Client: The site I want to bind on pyrimidine 5'-nucleotidase from Sphingomonadales is mostly helical, with leucines and tyrosines lying beside acidic and polar residues. A binder has to cover the greasy parts without stranding polar groups away from water.

The target is: MNPALHQIDNWIFDLDNTLYPVSSGIHRQMDDRIRGFVARTLHLTNDEAHQVQKDYFKQYGTTLSGLMALHGTDPFEYLADVHDFPLGSIDPAPDLAAHLNALPGRKIIFTNADAPYAGRVLDRLGLTGIFEQIVDIHCLSYTPKPAQSAYDTLLAQTGVDPARSIFFEDMARNLLPAKTMGMRTVWIDSGWHESRWGHDGGDDDAFSHVDYRTDSLAGWLENAIETLKISAQ

My starting nanobody is: EVQLVESGGGLVQAGGSLRLFCAASGFTDSNTTIAWLRQAPGKRREWVALILNSDTTIYAKSVKDRFTISRDNAKNTVSLQMNSLKPEDTAIYFCAKIEIPGGQLYTSWGQGTQVTVSS

Here is the predicted structure of the unmutated complex.
Amino acid sequence: MNPALHQIDNWIFDLDNTLYPVSSGIHRQMDDRIRGFVARTLHLTNDEAHQVQKDYFKQYGTTLSGLMALHGTDPFEYLADVHDFPLGSIDPAPDLAAHLNALPGRKIIFTNADAPYAGRVLDRLGLTGIFEQIVDIHCLSYTPKPAQSAYDTLLAQTGVDPARSIFFEDMARNLLPAKTMGMRTVWIDSGWHESRWGHDGGDDDAFSHVDYRTDSLAGWLENAIETLKISAQ
Amino acid sequence: EVQLVESGGGLVQAGGSLRLFCAASGFTDSNTTIAWLRQAPGKRREWVALILNSDTTIYAKSVKDRFTISRDNAKNTVSLQMNSLKPEDTAIYFCAKIEIPGGQLYTSWGQGTQVTVSS
């Protein structure tokens, strides 16, 4: 935790499995929709579609990126379909809302999802109006995190100074480009296998780009706010 | 930069078989997909079969169960076994290497090989 927090002007957050916990099970609903979309559009069985979904995610960064690159899929059709599920398993987050409102500076969402879905998630969480900007997959021209150009776009769209910015992510691999450009990095580590994807899991050096590690975003922010109050004295 | 080279095309009667080959030096394992596409006279180029770096294969509906794509990494070749050929399979067949170096899509094409299926 250290004196660098009073230098932070820009608080940048991933959306999925970061603003709400993995335990909400949203990823399962989204995976089911994605698998269904892949199965219908590529004329595959469910098992074949599941394999394609995973392979495209690993090879192209997102399933959408693979579908666009290899099949010319319309990203608006895909995103509308795969995000069309209820959010009832997400609990409202009044503690998180209070902590975010207490943070000084800019609050920004940086997501591989789209802005309409992000708006629904924020409404469900009780976070409407807290974030000044959502940098979504359309803004990224469908080149997702962790590709360098996604972070270049973030800087261009928001004007943030990386040295005065902190980035919160559940996917450890997505923190590396942010760290390389000078941001502070916070890993929301739920213990979920997929949050570690893209790093060899047995090597502690594989996470040297992570400045802070937590299983609770709200708890981490509460401590950060206390640190900021002490430093202001 | 080495180009992809297709071979194995020719004339065959309906119901027959052909095997196409695609050779490339500099074949990379990571983030590379190899595809066969085809272009029939007067029509747009369409994809036929894919093989991912994981060896997962995907086929266009019109050729599923008749065509098989396979890869030999030791020889830097990808092949397309085409069985139960129909006159509508007549086309120029192209091999494509699809890569994402540094997150940017890049596609390399071969010159194509003619397949003609007589009725």

Consultant: Every structure and binding effect I describe is computed rather than measured. Numbering runs sequentially along each chain, not by an antibody scheme. At the start, all three binding loops, CDR1 to CDR3, meet the target, as does part of the framework.

Client: If the binder carried I100A, in CDR3, would it bind more strongly?

Consultant: Yes, predicted binding strengthens, making this the best design so far. Isoleucine rests against target Y60, whereas alanine only grazes target Q59, and the binder shifts. Binder T33 trades its hydrogen bond to target Y60 for one to D55. Binder A35 replaces T33 and L50 against target L70, and binder W47 reaches target L42. The smaller side chain may let the binder settle more comfortably.

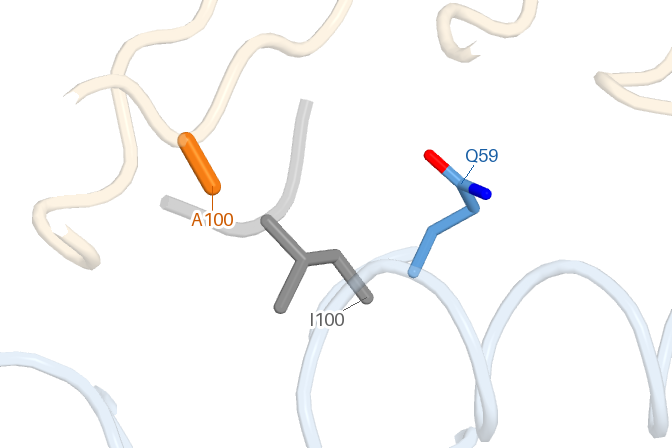
I100A beside target Q59, with the old binder laid onto the new pose, the old side chain gray, the new one orange and the target blue. Here and below, any dashes link polar atoms that lie close in one sampled model; the description keeps to bonds found in a majority of the models.

Client: How does predicted affinity change if I add Y59T in CDR2 with Q104M and L105Y in CDR3?

Consultant: It falls, so I100A alone carries forward. Y59T gives up a faint contact with target L44. Q104M loses a hydrogen bond to the backbone of target S149, and methionine finds no lasting partner. L105Y keeps target Y60 but exchanges T143 for A69. The lost hydrogen bond may matter, but with three mutations and another shift in pose, the cause is uncertain.

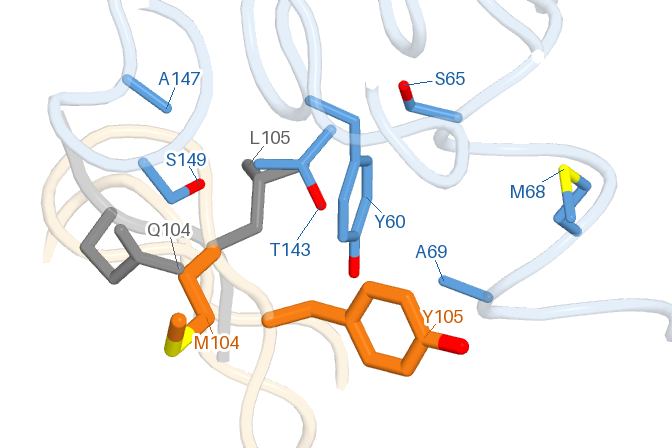
L105Y and Q104M among target residues including Y60, A69, T143 and S149.

Client: Does I58V, in CDR2, improve the fit at the interface?

Consultant: Yes, modelled binding improves, and I58V joins I100A in the best design so far. Isoleucine lies against target L44 and E48, while valine, one carbon smaller, brushes L42, V52, Y56 and H71. The binder moves again: its T32 gains a backbone hydrogen bond to target Q59, and its T33 leaves target D55 for Y60 and L70. The recently gained contacts of binder A35 and W47 disappear. The benefit probably comes from this reseating more than from valine's own light contacts.

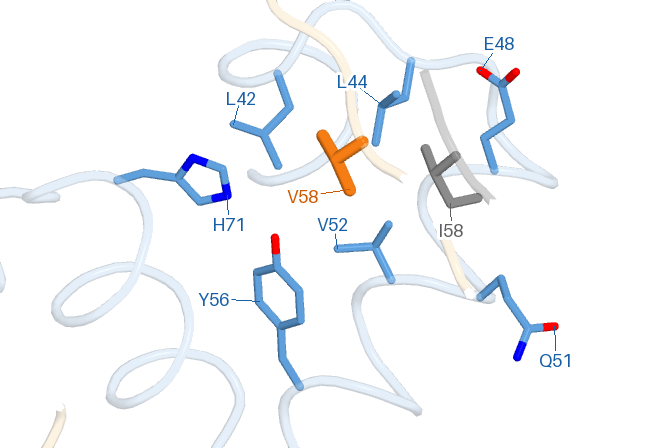
I58V among target residues including L42, L44, E48, V52, Y56 and H71.

Client: Would a variant with N31D, N53S and I98V, one in each loop, beat the best design so far?

Consultant: Probably not; it is predicted to fall far short, with no reliable bound arrangement. Beforehand, binder N31 grazes target Q59, while binder N53 lies against it and makes a backbone hydrogen bond. Binder I98 touches target Y60 and L70, with a backbone hydrogen bond to Y60. Shortening two packing side chains could undermine this region, though the added charge might also contribute.

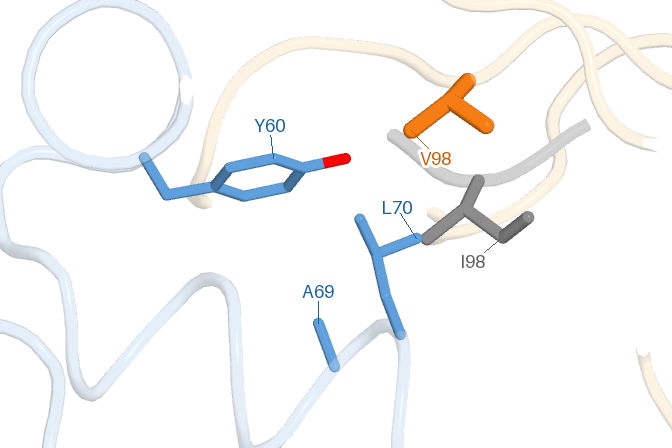
I98V with target Y60, A69 and L70.

Client: Would binding get stronger with T32S in CDR1, plus E99V and A100D in CDR3?

Consultant: No, it is expected to weaken. T32S preserves the backbone hydrogen bond to target Q59, and E99V loses a slight touch on target Y60. Binder A100 nestles against both residues, but aspartate only skims Y60, and binder I98 also stops packing there. A carboxylate is costly to shield from water and may suit that spot poorly, but this variant doesn't isolate it.

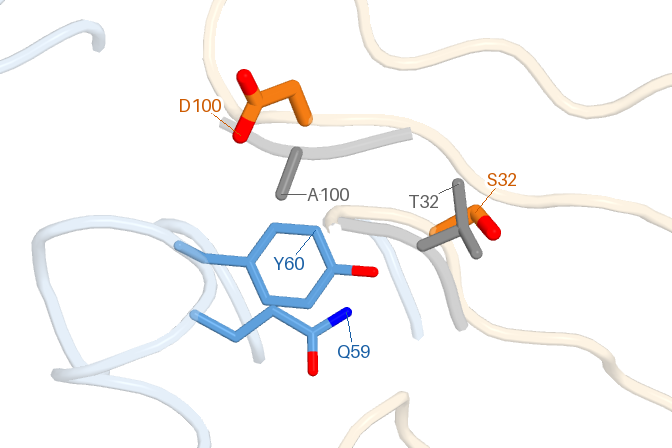
A100D and T32S with target Q59 and Y60.

Client: What happens to predicted affinity with L50F, L52F and T56A, all in CDR2?

Consultant: It drops sharply, and the binder can no longer be placed with confidence. In the best design so far, binder L50 covers target L70, binder L52 sits against target D55 and Y56, and binder T56 hydrogen-bonds to D55. Two aromatic rings may crowd spaces that fit leucine, and alanine lacks threonine's hydroxyl. Any of these could contribute.

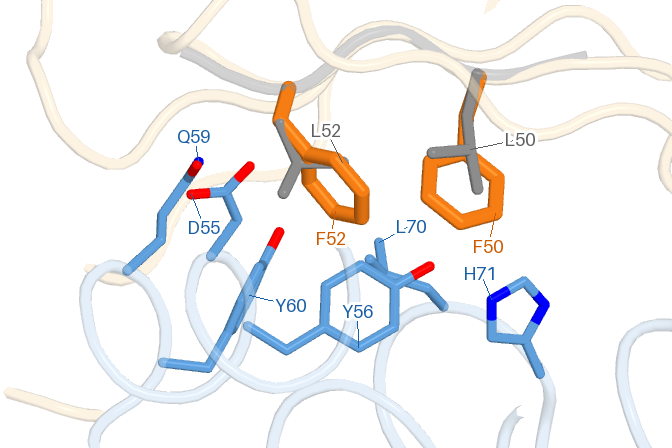
L52F and L50F near target D55, Y56 and L70, with the variant laid onto the earlier design's pose.

Client: Does N53G alone make the surfaces match better?

Consultant: No, computed binding worsens. Glycine keeps the backbone hydrogen bond to target Q59 but has no side chain to lay against it. Binder T32 loses its bond to Q59, binder A100 its packing there, and binder P101 its packing against target Y60. Binder T56 gains a contact with target Q51, without making up the difference. I infer that asparagine helps organize the loops around Q59.

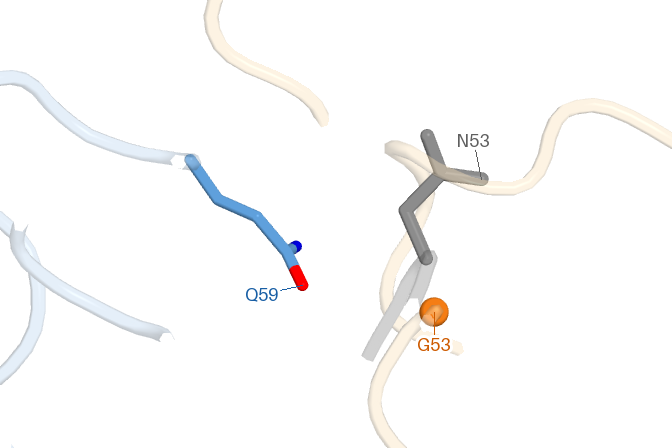
N53G beside target Q59.

Client: Suppose a variant combined V58I with A100L and T107I in CDR3. Would it outdo the best design so far?

Consultant: Probably not; its predicted binding is weaker. The restored isoleucine at 58 presses on target V52 and Y56, and position 107 has no stable contact either way. Leucine at 100 keeps target Y60 but loses Q59. Meanwhile, binder I98 and P101 lose their packing against Y60, and I98 its backbone hydrogen bond too. Bulk at 100 may displace its neighbors, although the earlier single mutations favor the smaller residue at both 58 and 100.

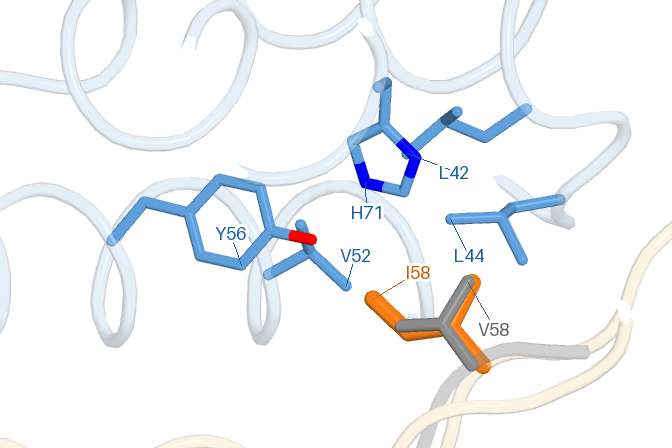
V58I with target L42, L44, V52, Y56 and H71.

Client: If the binder had N31H and T32F in CDR1, along with L52V, would it hold on more tightly?

Consultant: No, predicted binding becomes far weaker, and no convincing complex emerges. The original N31 and T32 meet target Q59, through a light touch and a backbone hydrogen bond respectively. Larger rings may not fit there, and valine may be too short to reproduce leucine's contact with target D55 and Y56. Their effects can't be separated here.

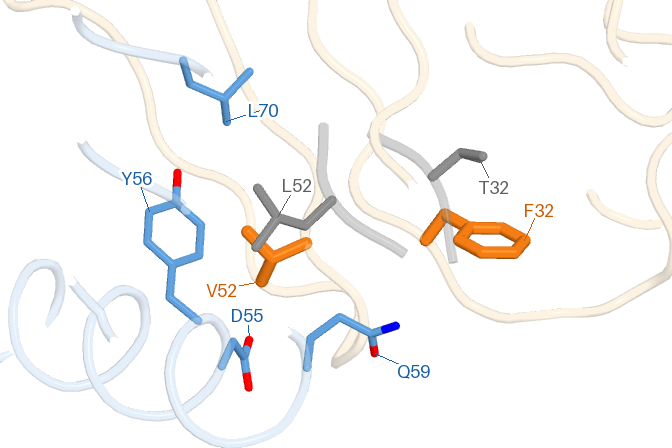
L52V and T32F with target D55, Y56, Q59 and L70.

Client: How does predicted affinity respond to L105I, in CDR3?

Consultant: It holds steady, so the mutation isn't kept. In the current pose, leucine has no consistent partner, whereas isoleucine reaches target Y60 and A69. Binder W47 also gains target L42. However, target Q59 loses its backbone hydrogen bond with binder N53 and its packing with A100, and binder P101 leaves target Y60. The gains and losses appear to cancel.

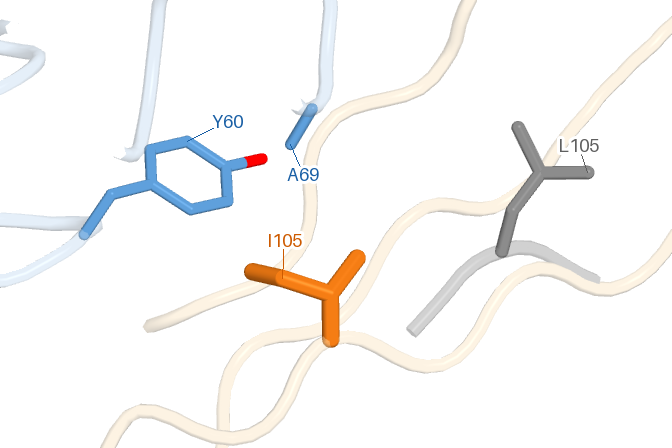
L105I with target Y60 and A69, the old binder laid onto the new pose.

Client: Does A100P improve complementarity?

Consultant: No, modelled binding is much worse, with no dependable pose to inspect. Alanine fits against target Q59 and Y60. Proline is also fairly small and nonpolar, but it restricts the backbone and removes an amide hydrogen. It may therefore prevent the shape that CDR3 needs here.

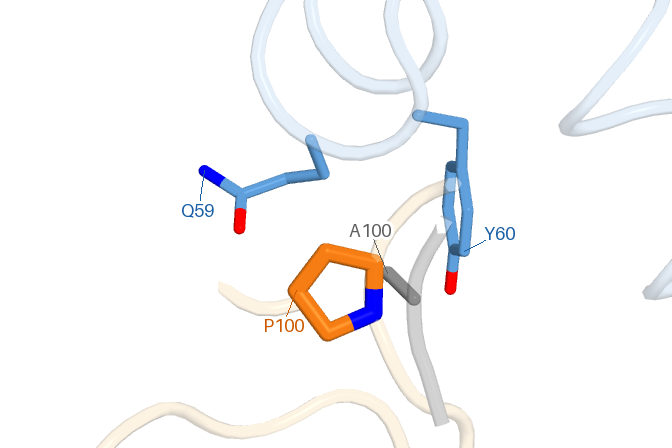
A100P with target Q59 and Y60.

Client: If the CDR3 variant P101V, Q104E and L105I were built, would it beat the best design so far?

Consultant: Most likely, yes. Predicted binding improves, and all three mutations carry forward. Valine gives up proline's contact with target Y60, while isoleucine at 105 settles against Y60 and A69. Glutamate at 104 hydrogen-bonds to target S149, where glutamine has no steady contact in the preceding pose. As with L105I alone, binder W47 gains target L42, while binder N53 and A100 each lose a contact with target Q59. Since L105I alone is neutral, the gain seems to need at least one of the other mutations. The new hydrogen bond is a plausible reason, as is a loop freed from proline.

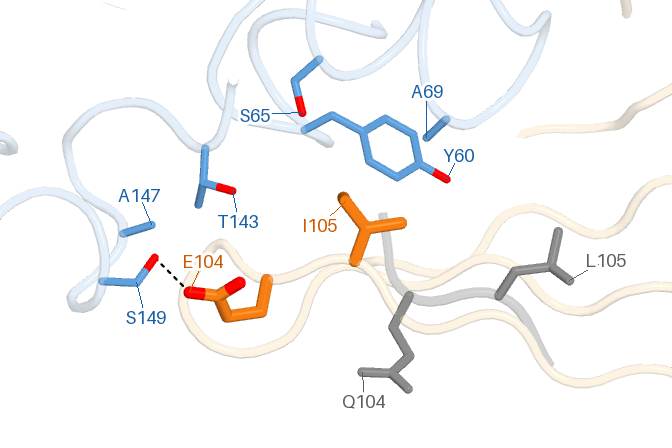
L105I and Q104E near target Y60, A69 and S149, with the old binder laid onto the new pose.

Client: Would adding E99D, in the same loop, strengthen binding?

Consultant: No, it is expected to stay about the same, so glutamate remains. Glutamate only grazes target Y60, and the shorter aspartate makes no lasting contact. Keeping the charge while losing so marginal a contact probably changes little.

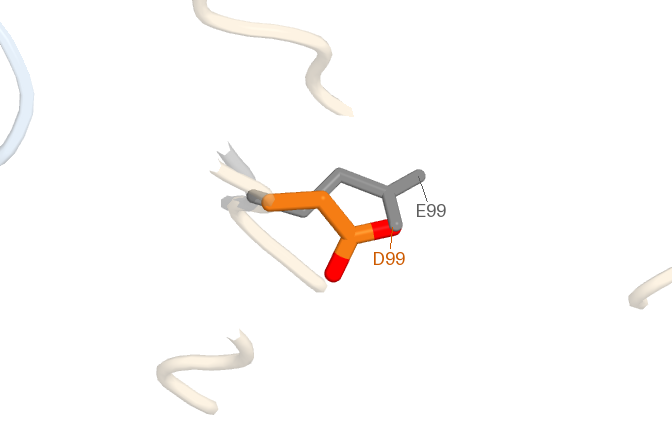
E99D, with no target residue close enough to be drawn.

Client: What does L52Y do to predicted affinity?

Consultant: It falls steeply, and the binder has no trustworthy placement. Leucine fits against target D55 and Y56, where a long, rigid tyrosine may simply lack room. This single mutation shows that position 52 is sensitive in its own right. It agrees with the poor variants containing L52F and L52V, without proving that those mutations cause their losses.

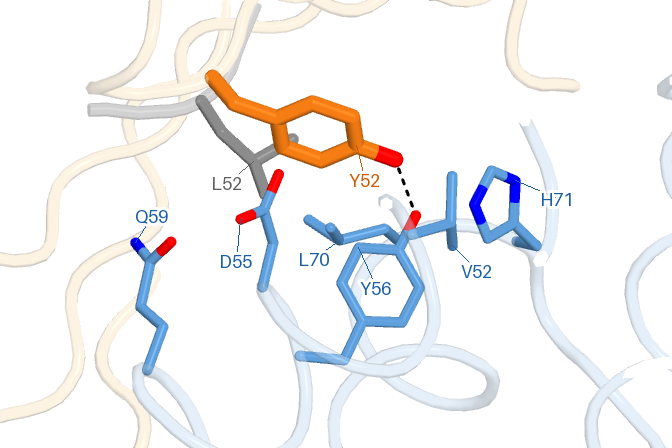
L52Y among target residues including V52, D55, Y56 and Q59.

Client: Which design comes out best overall?

Consultant: The one carrying I58V, I100A, P101V, Q104E and L105I. It is predicted to bind far better than the start, with a confidently modelled interface.

Its sequence is: EVQLVESGGGLVQAGGSLRLFCAASGFTDSNTTIAWLRQAPGKRREWVALILNSDTTVYAKSVKDRFTISRDNAKNTVSLQMNSLKPEDTAIYFCAKIEAVGGEIYTSWGQGTQVTVSS

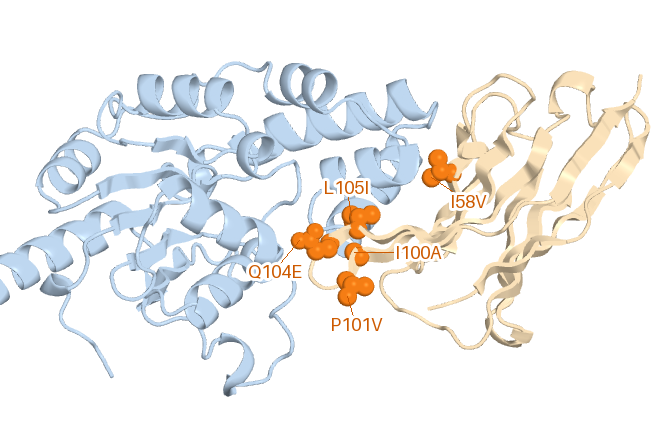
The whole final complex, with the target pale blue, the binder pale orange and side chains that differ from the start as orange spheres.

Client: So what does this target want from a binder?

Consultant: The predictions favor moderately sized aliphatic side chains at the center: binder L52 against target D55 and Y56, L50 and I98 against target L70, and I98 and I105 against target Y60. Small hydroxyl side chains satisfy the polar groups, with binder S54 and T56 bonding to target D55, and binder T33 to target Q59 and Y60. Binder T32 adds a backbone hydrogen bond to Q59, and asparagine is preferred to glycine at binder position 53.

Around that center, binder W47 and V58 cover target L42 and H71, binder K61 and K64 meet target H43, and binder E104 reaches target S149. E104 is supported only as part of a set with V101 and I105.

The predictions also favor alanine at binder position 100 and valine at 58 over the larger isoleucine. They argue most directly against tyrosine at 52 and proline at 100. With less certainty, because the mutations come in groups, they discourage other replacements of L52, aromatic rings at 32 or 50, a shorter side chain at 98, and aspartate or leucine at 100.